Antibody recognition of a bacterial S4 domain protein

The target is a bacterial RNA-binding S4 domain-containing protein. Its site spans a strand near the amino terminus, helical surfaces joined by an acidic loop, and a turn between strands near the carboxyl terminus. The binder is an antibody Fv. All structures and outcomes here are computed, so every statement about binding is a prediction from a modeled interface, not a measurement.

Target sequence: MNEVRIKDAYIKLDQALKLSGACDLGSDAKYAIQGGKVSVNGEVEERRGRKLHPGDCFSFDGHDYRIVGA

Starting antibody: VH: QVQLVQSGGEVKKPGASVKVSCKASGYTFTDDFISWVRQAPGQGLEWMGWINPDYDAINYEQKFQGRVTMTTDTSTGTAYMELRSLTSDDTAVYYCARAKEFKYGGDAGRFMDVWGQGTTVTVSS VL: DIQLTQSPDSLAVSLGERATINCKSSQSLTFFPYAEKRFAWYQQKPGQPPKLLIYWASTRASGVPDRFSGSGSGTDFTLTISSLQAEDVAVYYCQQKRFATLTFGGGTKVDIK

Predicted complex (target, then binder):
């Protein structure tokens, strides 16, 4: 399981994609999310600003990620 | 001068774990990712994953998920890669590399511009 | 999965002659049409770690001689050594990243004929 550790209470989905390096640009993440290529907790998510809290999972390009708290 | 210095070579038995360190210097450690790449004897390069030290954001290559853990210690500028449940197929030289962000017009990408010297891990029964 | 196929696996070239290495992706790199240049070449001399040679498909890394040039976009990329020198004996690897996946080609060994 890939991980994204966050310092705050949450992280936005587009930021999580960029910070893990799954996307190189924020516009890449926007395009992927709004194109229906990203799932959160098993369901397609099209809002780039979707808040992810510790314990949430997202999937993109055959990879799974979990949000981890400090 | 940007430099990555890795821990020394190790001999392990099947089923053991290995943890390789990579000490970075000469740049702001949290600005760039650390990539881990291995190379079995006589074989090509195999990407294992990378870590963003600023957020400990990790992306493992799927082959290694469940067996690998990548971490950093930002106070010392050191990255670590631990590979568990070793088999003889894990005998390789393990490299760390800085994955620096470069710009191209409005595009951005990361390329491994500085590499460590490599750490030889031998797994033998 | 995206695969990078390098050709040839090995080649021998006389000193001062041109060496050409090809790398082909099994699929277009361009989920994002603007990202066709997200591609690199690495050089690995015997007993040494790899060294970044070319990035953005055609940009030489710092300190890389002018005889090295890269070209291509999409699925077909080429590394050319215009006048092979003795110190260019190495294995050359192409590399791309598509989304979360980073892939190296299988390598091309260049020797002096």
């Amino acid at each position: 399981m890939n991980e994204v550790r966050i310092k705050d209470a949450y992280i936005k989905l587009d930021q999580a994609l960029k910070l893990s390096g799954a996307c190189d640009l924020g516009s890449d993440a926007k395009y992927a999310i709004q194109g229906g290529k990203v799932s959160v907790n098993g369901e397609v998510e099209e809002r780039r600003g979707r808040k992810l809290h510790p314990g949430d999972c997202f999937s993109f390009d055959g990879h799974d990620y979990r949000i981890v708290g400090a | 001068q940007v430099q990555l210095v890795q821990s020394g070579g190790e001999v392990k038995k099947p089923g053991a774990s290995v943890k390789v360190s990579c000490k970075a210097s000469g740049y702001t450690f949290t600005d760039d990712f650390i990539s881990w790449v291995r190379q079995a004897p006589g074989q090509g390069l195999e990407w294992m994953g990378w870590i963003n030290p600023d957020y400990d954001a990790i992306n493992y290559e799927q082959k290694f998920q469940g067996r690998v853990t990548m971490t950093t210690d930002t106070s010392t500028g050191t990255a670590y890669m631990e590979l568990r449940s070793l088999t003889s197929d894990d005998t390789a030289v393990y490299y760390c590399a800085r994955a620096k962000e470069f710009k191209y017009g409005g595009d951005a990408g990361r390329f491994m511009d500085v590499w460590g010297q490599g750490t030889t891990v031998t797994v033998s029964s | 999965d995206i695969q990078l196929t390098q050709s040839p696996d090995s080649l021998a070239v006389s000193l001062g002659e041109r060496a050409t290495i090809n790398c082909k992706s099994s699929q277009s790199l361009t989920f994002f049409p603007y990202a066709e240049k997200r591609f690199a070449w690495y050089q690995q001399k015997p007993g040494q770690p790899p060294k970044l040679l070319i990035y953005w498909a055609s940009t030489r890394a710092s300190g890389v001689p002018d005889r090295f040039s890269g070209s291509g976009s999409g699925t077909d990329f080429t590394l050319t050594i215009s006048s092979l020198q003795a110190e260019d004996v190495a294995v050359y690897y192409c590399q791309q990243k598509r989304f979360a996946t980073l892939t190296f080609g299988g390598g091309t060994k260049v020797d002096i004929k």

Numbering is sequential along each chain. Antibody residues are marked HC for heavy chain or LC for light chain, and unmarked residues belong to the target. Each candidate is made from and compared with the current lead, initially the starting antibody.

The first candidate carries HC Y55G in CDR-H2, where the tyrosine rests against L19 and forms a backbone hydrogen bond with R5. Predicted affinity falls. Glycine keeps the backbone bond but loses L19, which suggests that the ring supplies useful nonpolar contact.

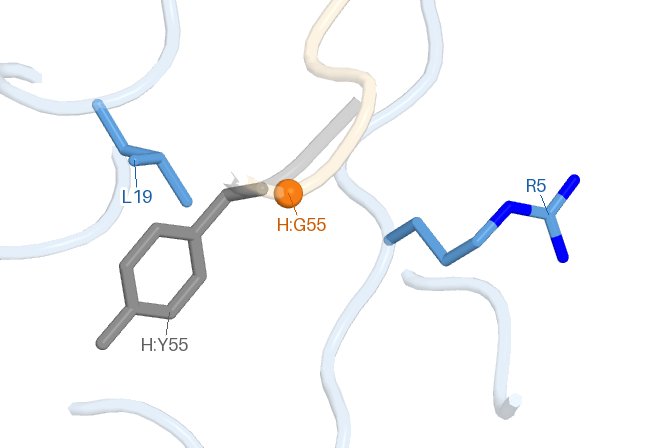
HC Y55G is shown near R5 and L19, with the old side chain gray, the new one orange and target residues blue. Here and below, any dashes link polar atoms that lie close in one sampled model; the description keeps to bonds found in a majority of the models.

The next candidate combines HC N52D in CDR-H2 with LC A100F in CDR-L3. The asparagine hydrogen-bonds to the backbone of L19, and the alanine lies against A22 and H63. Predicted affinity falls sharply, and the model finds no reliable binding arrangement. Aspartate lacks the amide's hydrogen-bond donor and phenylalanine needs far more room than alanine, so either could be responsible.

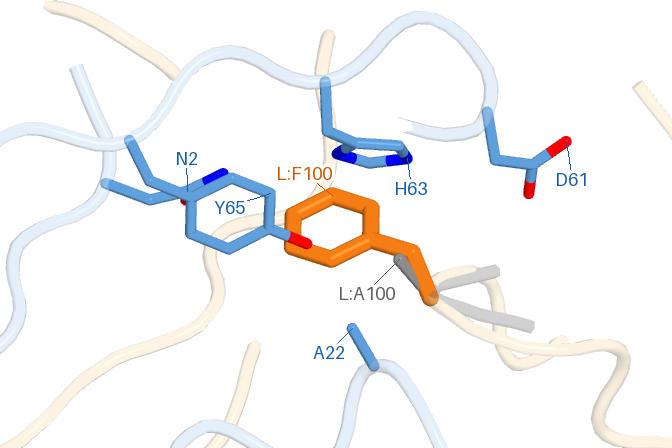
LC A100F is laid onto the earlier design's pose, beside N2, A22, D61, H63 and Y65.

HC F33V and HC Y55F are then tried together. HC F33, in CDR-H1, covers S20 and G21, while HC Y55 meets L19 and the backbone of R5. The result is a large fall in predicted affinity, again without a dependable model of the complex. Losing the ring at HC 33 is a bigger chemical change than losing a hydroxyl at HC 55, but their effects cannot be separated.

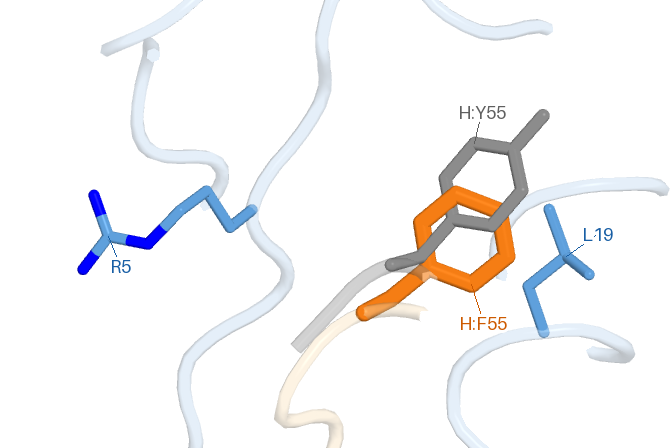
HC Y55F is shown with R5 and L19.

HC F111Y adds a hydroxyl to a CDR-H3 residue with no lasting target contact. Predicted affinity rises, and this candidate becomes the current lead. The tyrosine also stays clear of the target. Elsewhere, HC N59 settles against Y65 and LC R38 loses its packing against D24, but these shifts do not clearly explain the gain.

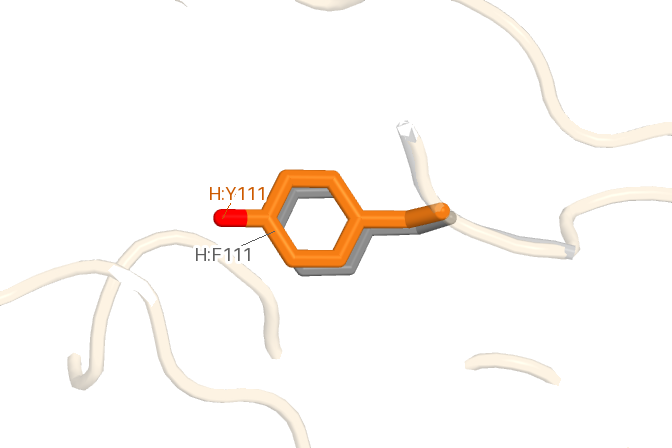
HC F111Y is shown with no target residue close enough to draw.

Two CDR-H2 replacements follow, HC D54L and HC I58T. The aspartate forms a salt bridge and a backbone hydrogen bond with K7, and the isoleucine pairs its backbone with that of E3. Predicted affinity rises again, and both are carried forward. Leucine gives up K7, whereas threonine keeps the pairing and adds hydrogen bonds to N2 and the E3 backbone. Nearby, HC Y60 gains contacts with N2 and H63. A small hydroxyl side chain plausibly suits this polar strand, although neither replacement can be credited alone.

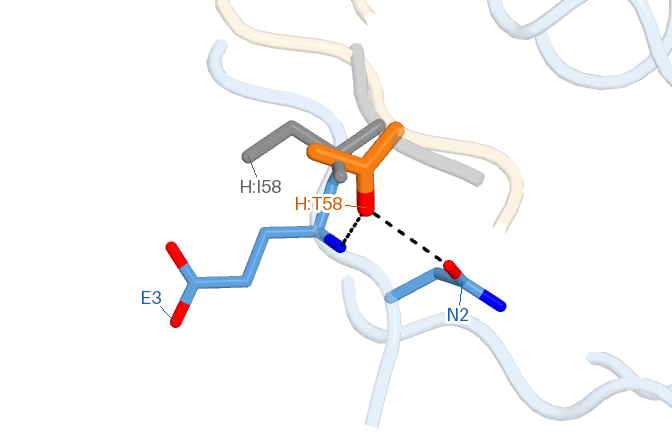
HC I58T is shown with N2 and E3.

LC A100Q lengthens an alanine that now nestles among A22, F60 and H63, with its backbone bonded to D61. This time predicted affinity falls. Glutamine makes hydrogen bonds to Y65 and the F60 backbone, but the D61 bond disappears, as do the recently gained HC Y60 contacts. The position probably has little spare room, which would also fit the earlier phenylalanine result.

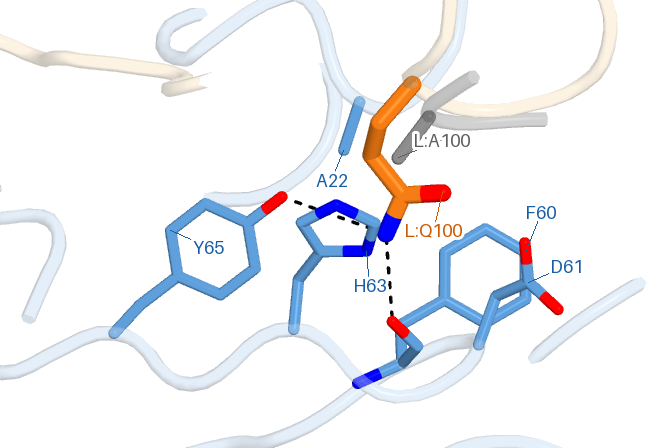
LC A100Q is shown among A22, F60, D61, H63 and Y65.

In CDR-H2, HC N59W replaces an asparagine that hydrogen-bonds to Y65. Predicted affinity falls steeply. Tryptophan presses against A22, H63 and Y65, but the hydrogen bond is lost, along with those from HC Y60 to H63 and LC K97 to A22. The bulky ring seems to disturb a closely fitted polar network.

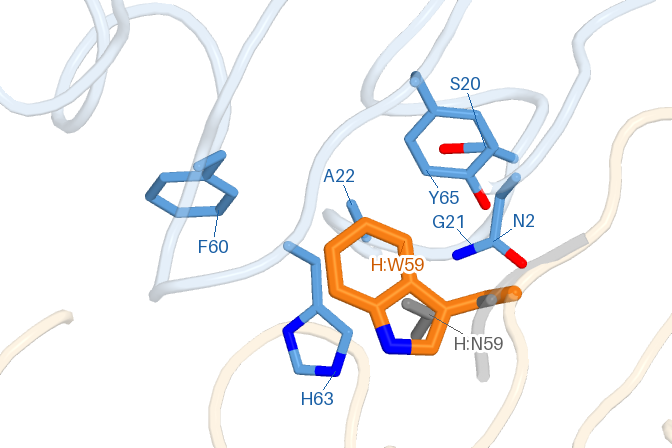
HC N59W is shown with surrounding residues including A22, H63 and Y65.

HC N52I puts a hydrocarbon in place of the amide that bonds to the L19 backbone. A large fall in predicted affinity follows, and no trustworthy binding geometry emerges. Neither isoleucine nor the earlier aspartate can normally donate a side-chain hydrogen bond to a backbone carbonyl, so that ability is likely to matter here.

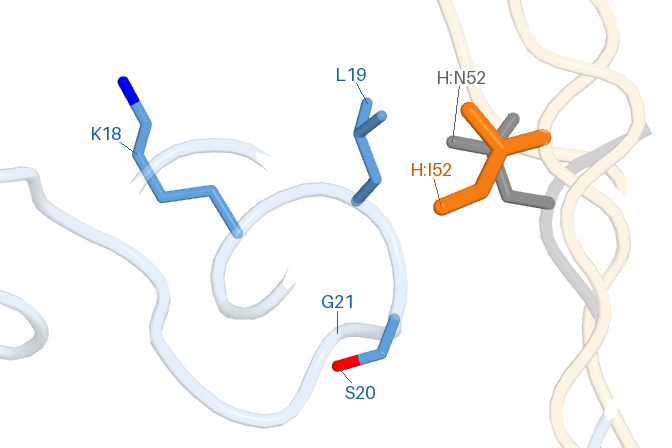
HC N52I is shown near K18, L19, S20 and G21.

Another candidate pairs HC D107W with HC A108N in CDR-H3. Both original residues graze L25, and the alanine also brushes D24. Predicted affinity falls. Both new side chains sit more fully against L25 and the light chain gains packing too, so the contacts leave the loss unexplained.

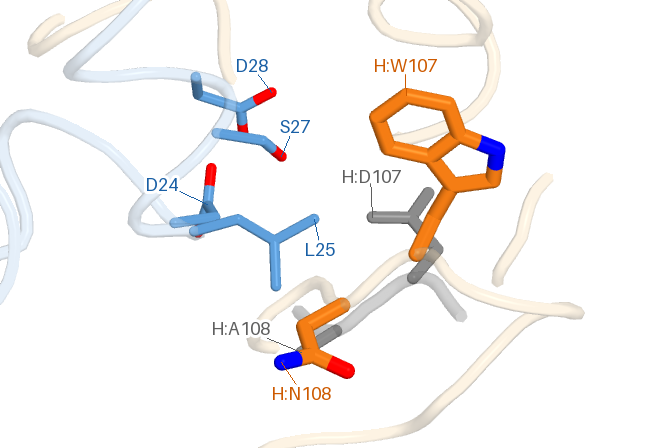
HC D107W and HC A108N are shown near D24, L25, S27 and D28.

LC F39L shrinks a CDR-L1 residue that makes no persistent contact with the target. Predicted affinity is essentially unchanged, and the current lead stays. Leucine likewise remains off the interface, and a new hydrogen bond from LC Y34 to S27 brings no evident benefit.

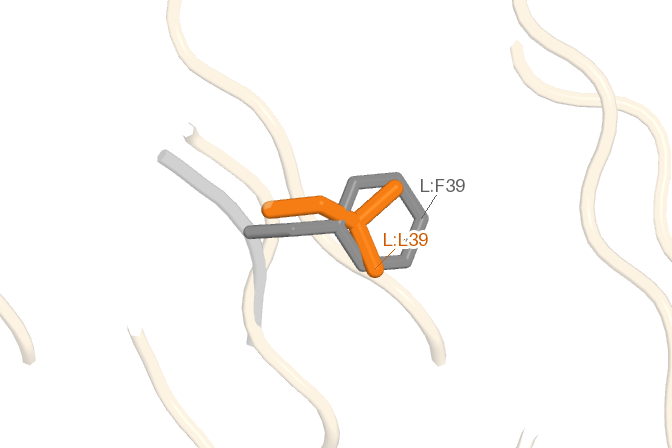
LC F39L is shown with no target residue near enough to draw.

HC T58Y enlarges the threonine that hydrogen-bonds to N2 and E3. Predicted affinity falls markedly. Tyrosine touches both residues and still bonds to E3, but the backbone-to-backbone pairing is gone, and HC A57 and HC Y60 lose contacts. Since isoleucine and threonine both allow the pairing, the large ring may be pushing the strands out of alignment.

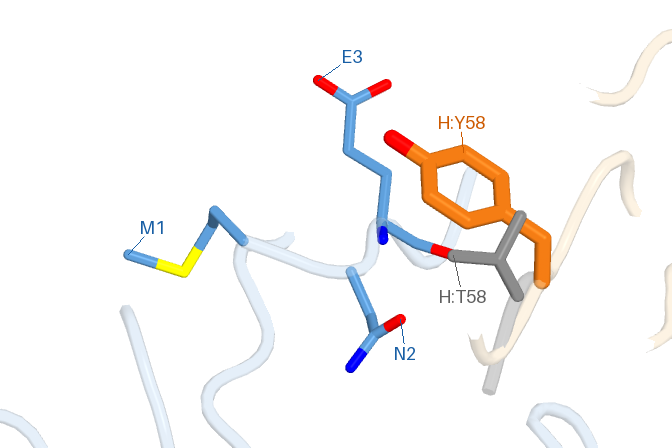
HC T58Y is shown with M1, N2 and E3.

HC F33A and HC T58M together replace the ring over S20 and G21 and the hydroxyl beside N2 and E3. Here predicted affinity falls by a wide margin. Alanine no longer holds any target contact, while methionine preserves the backbone pairing without threonine's additional hydrogen bonds. Both losses may contribute, and the earlier valine candidate is consistent with a need for the ring at HC 33.

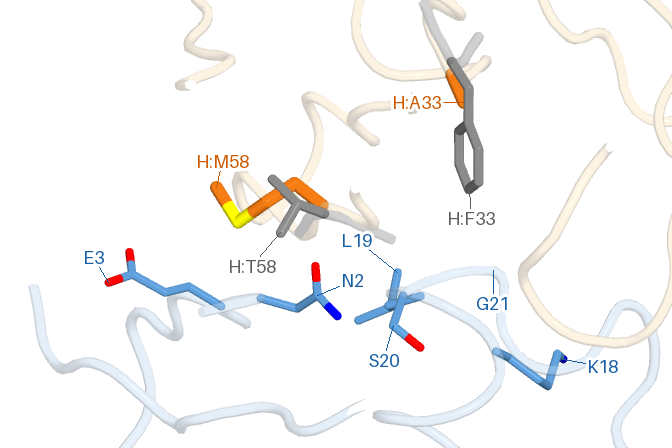
HC F33A and HC T58M are shown with residues including N2, E3, S20 and G21.

HC E101H changes a CDR-H3 glutamate that only skims D24. Predicted affinity holds about level, so the replacement is not kept. Histidine bonds to the D24 backbone, but HC Q62 loses its packing on G62, and the changes may offset each other.

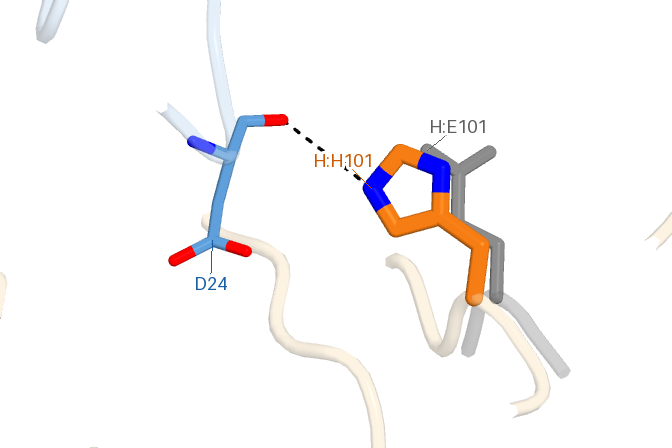
HC E101H is shown with D24.

HC D107E extends the aspartate at the fringe of L25 by one methylene. There is no appreciable change in predicted affinity, and the current lead stands. Glutamate has the same charge and the same glancing contact, probably leaving the interface much as it was.

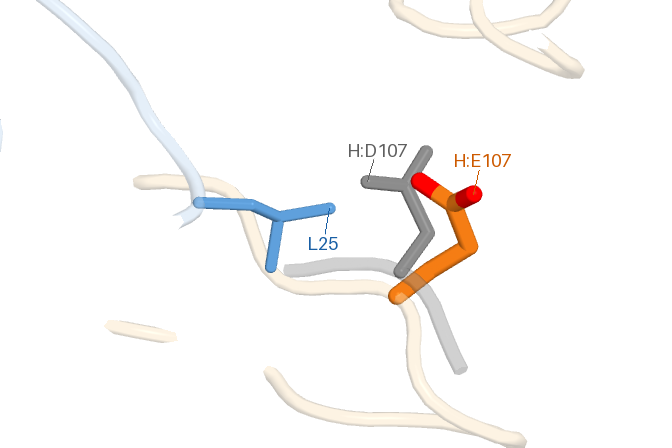
HC D107E is shown with L25.

LC Y34F removes the hydroxyl from a CDR-L1 tyrosine that, in the current lead, rests on D28 and hydrogen-bonds to it. Predicted affinity stays about the same, and tyrosine is retained. Phenylalanine makes no stable target contact, suggesting that these bonds are worth little more than the bonds to water they displace.

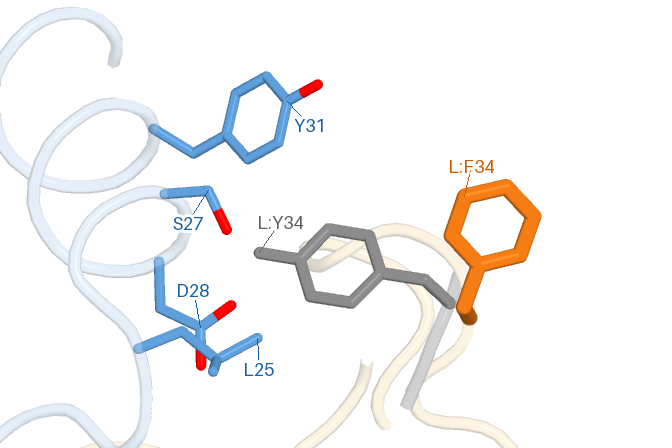
LC Y34F is shown near L25, S27, D28 and Y31.

LC F99W enlarges a CDR-L3 ring that lies against F60 and D61. Predicted affinity rises, making this candidate the current lead. Tryptophan keeps both partners and reaches C23, D28, Y31, A32 and K37, while LC F31 gives up A32 and K37. The broader ring appears to fill a largely nonpolar space between the helix and F60 that phenylalanine only partly occupies.

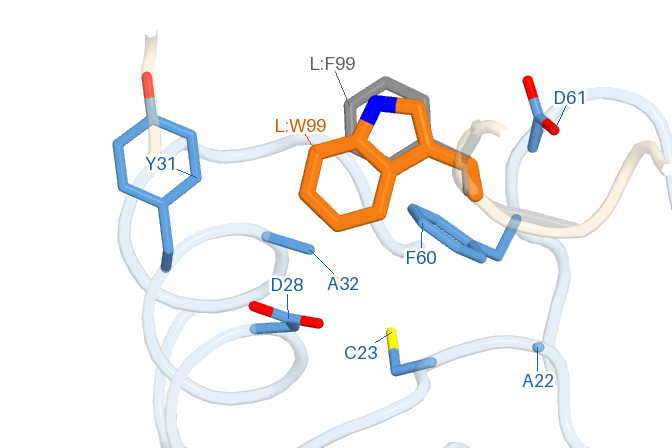
LC F99W is shown among A22, C23, D28, Y31, A32, F60 and D61.

The best design overall therefore carries HC D54L, HC I58T, HC F111Y and LC F99W. Its modeled interface is confident, and its predicted affinity is far above that of the starting antibody.

Final antibody: VH: QVQLVQSGGEVKKPGASVKVSCKASGYTFTDDFISWVRQAPGQGLEWMGWINPLYDATNYEQKFQGRVTMTTDTSTGTAYMELRSLTSDDTAVYYCARAKEFKYGGDAGRYMDVWGQGTTVTVSS VL: DIQLTQSPDSLAVSLGERATINCKSSQSLTFFPYAEKRFAWYQQKPGQPPKLLIYWASTRASGVPDRFSGSGSGTDFTLTISSLQAEDVAVYYCQQKRWATLTFGGGTKVDIK

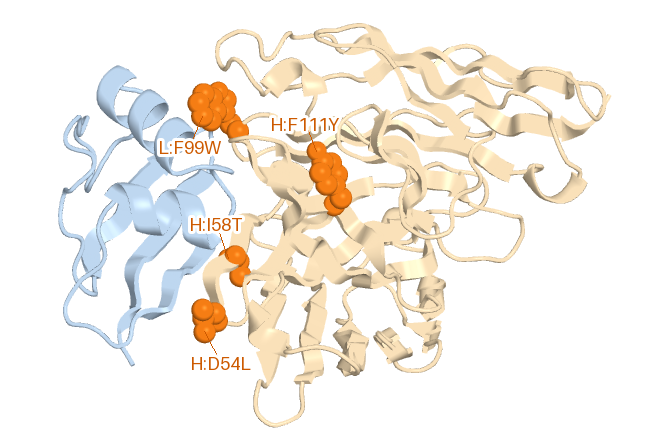
The whole final complex is shown with the target pale blue, the antibody pale orange and the changed side chains as orange spheres.

For this target, the predictions favor a CDR-H2 that follows the amino-terminal strand, with threonine at HC 58 beside N2 and E3 and an aromatic ring at HC 55 against L19. They favor asparagines at HC 52 and HC 59 for the L19 backbone and Y65, and probably a ring at HC 33 over S20 and G21. Tyrosine is preferred at HC 111, for reasons the contacts do not reveal.

On the light chain, they favor tryptophan at LC 99 between Y31 and F60, next to a small residue at LC 100. LC R38 and LC K97 complement the acidic D24 and D28 region, though neither is tested by replacement. The K7 salt bridge and the LC Y34 hydroxyl appear dispensable. The changes to avoid are large rings at HC 58 or HC 59, added bulk at LC 100 and loss of the donor at HC 52, since new contacts seem a poor exchange for a well-fitted hydrogen-bond network.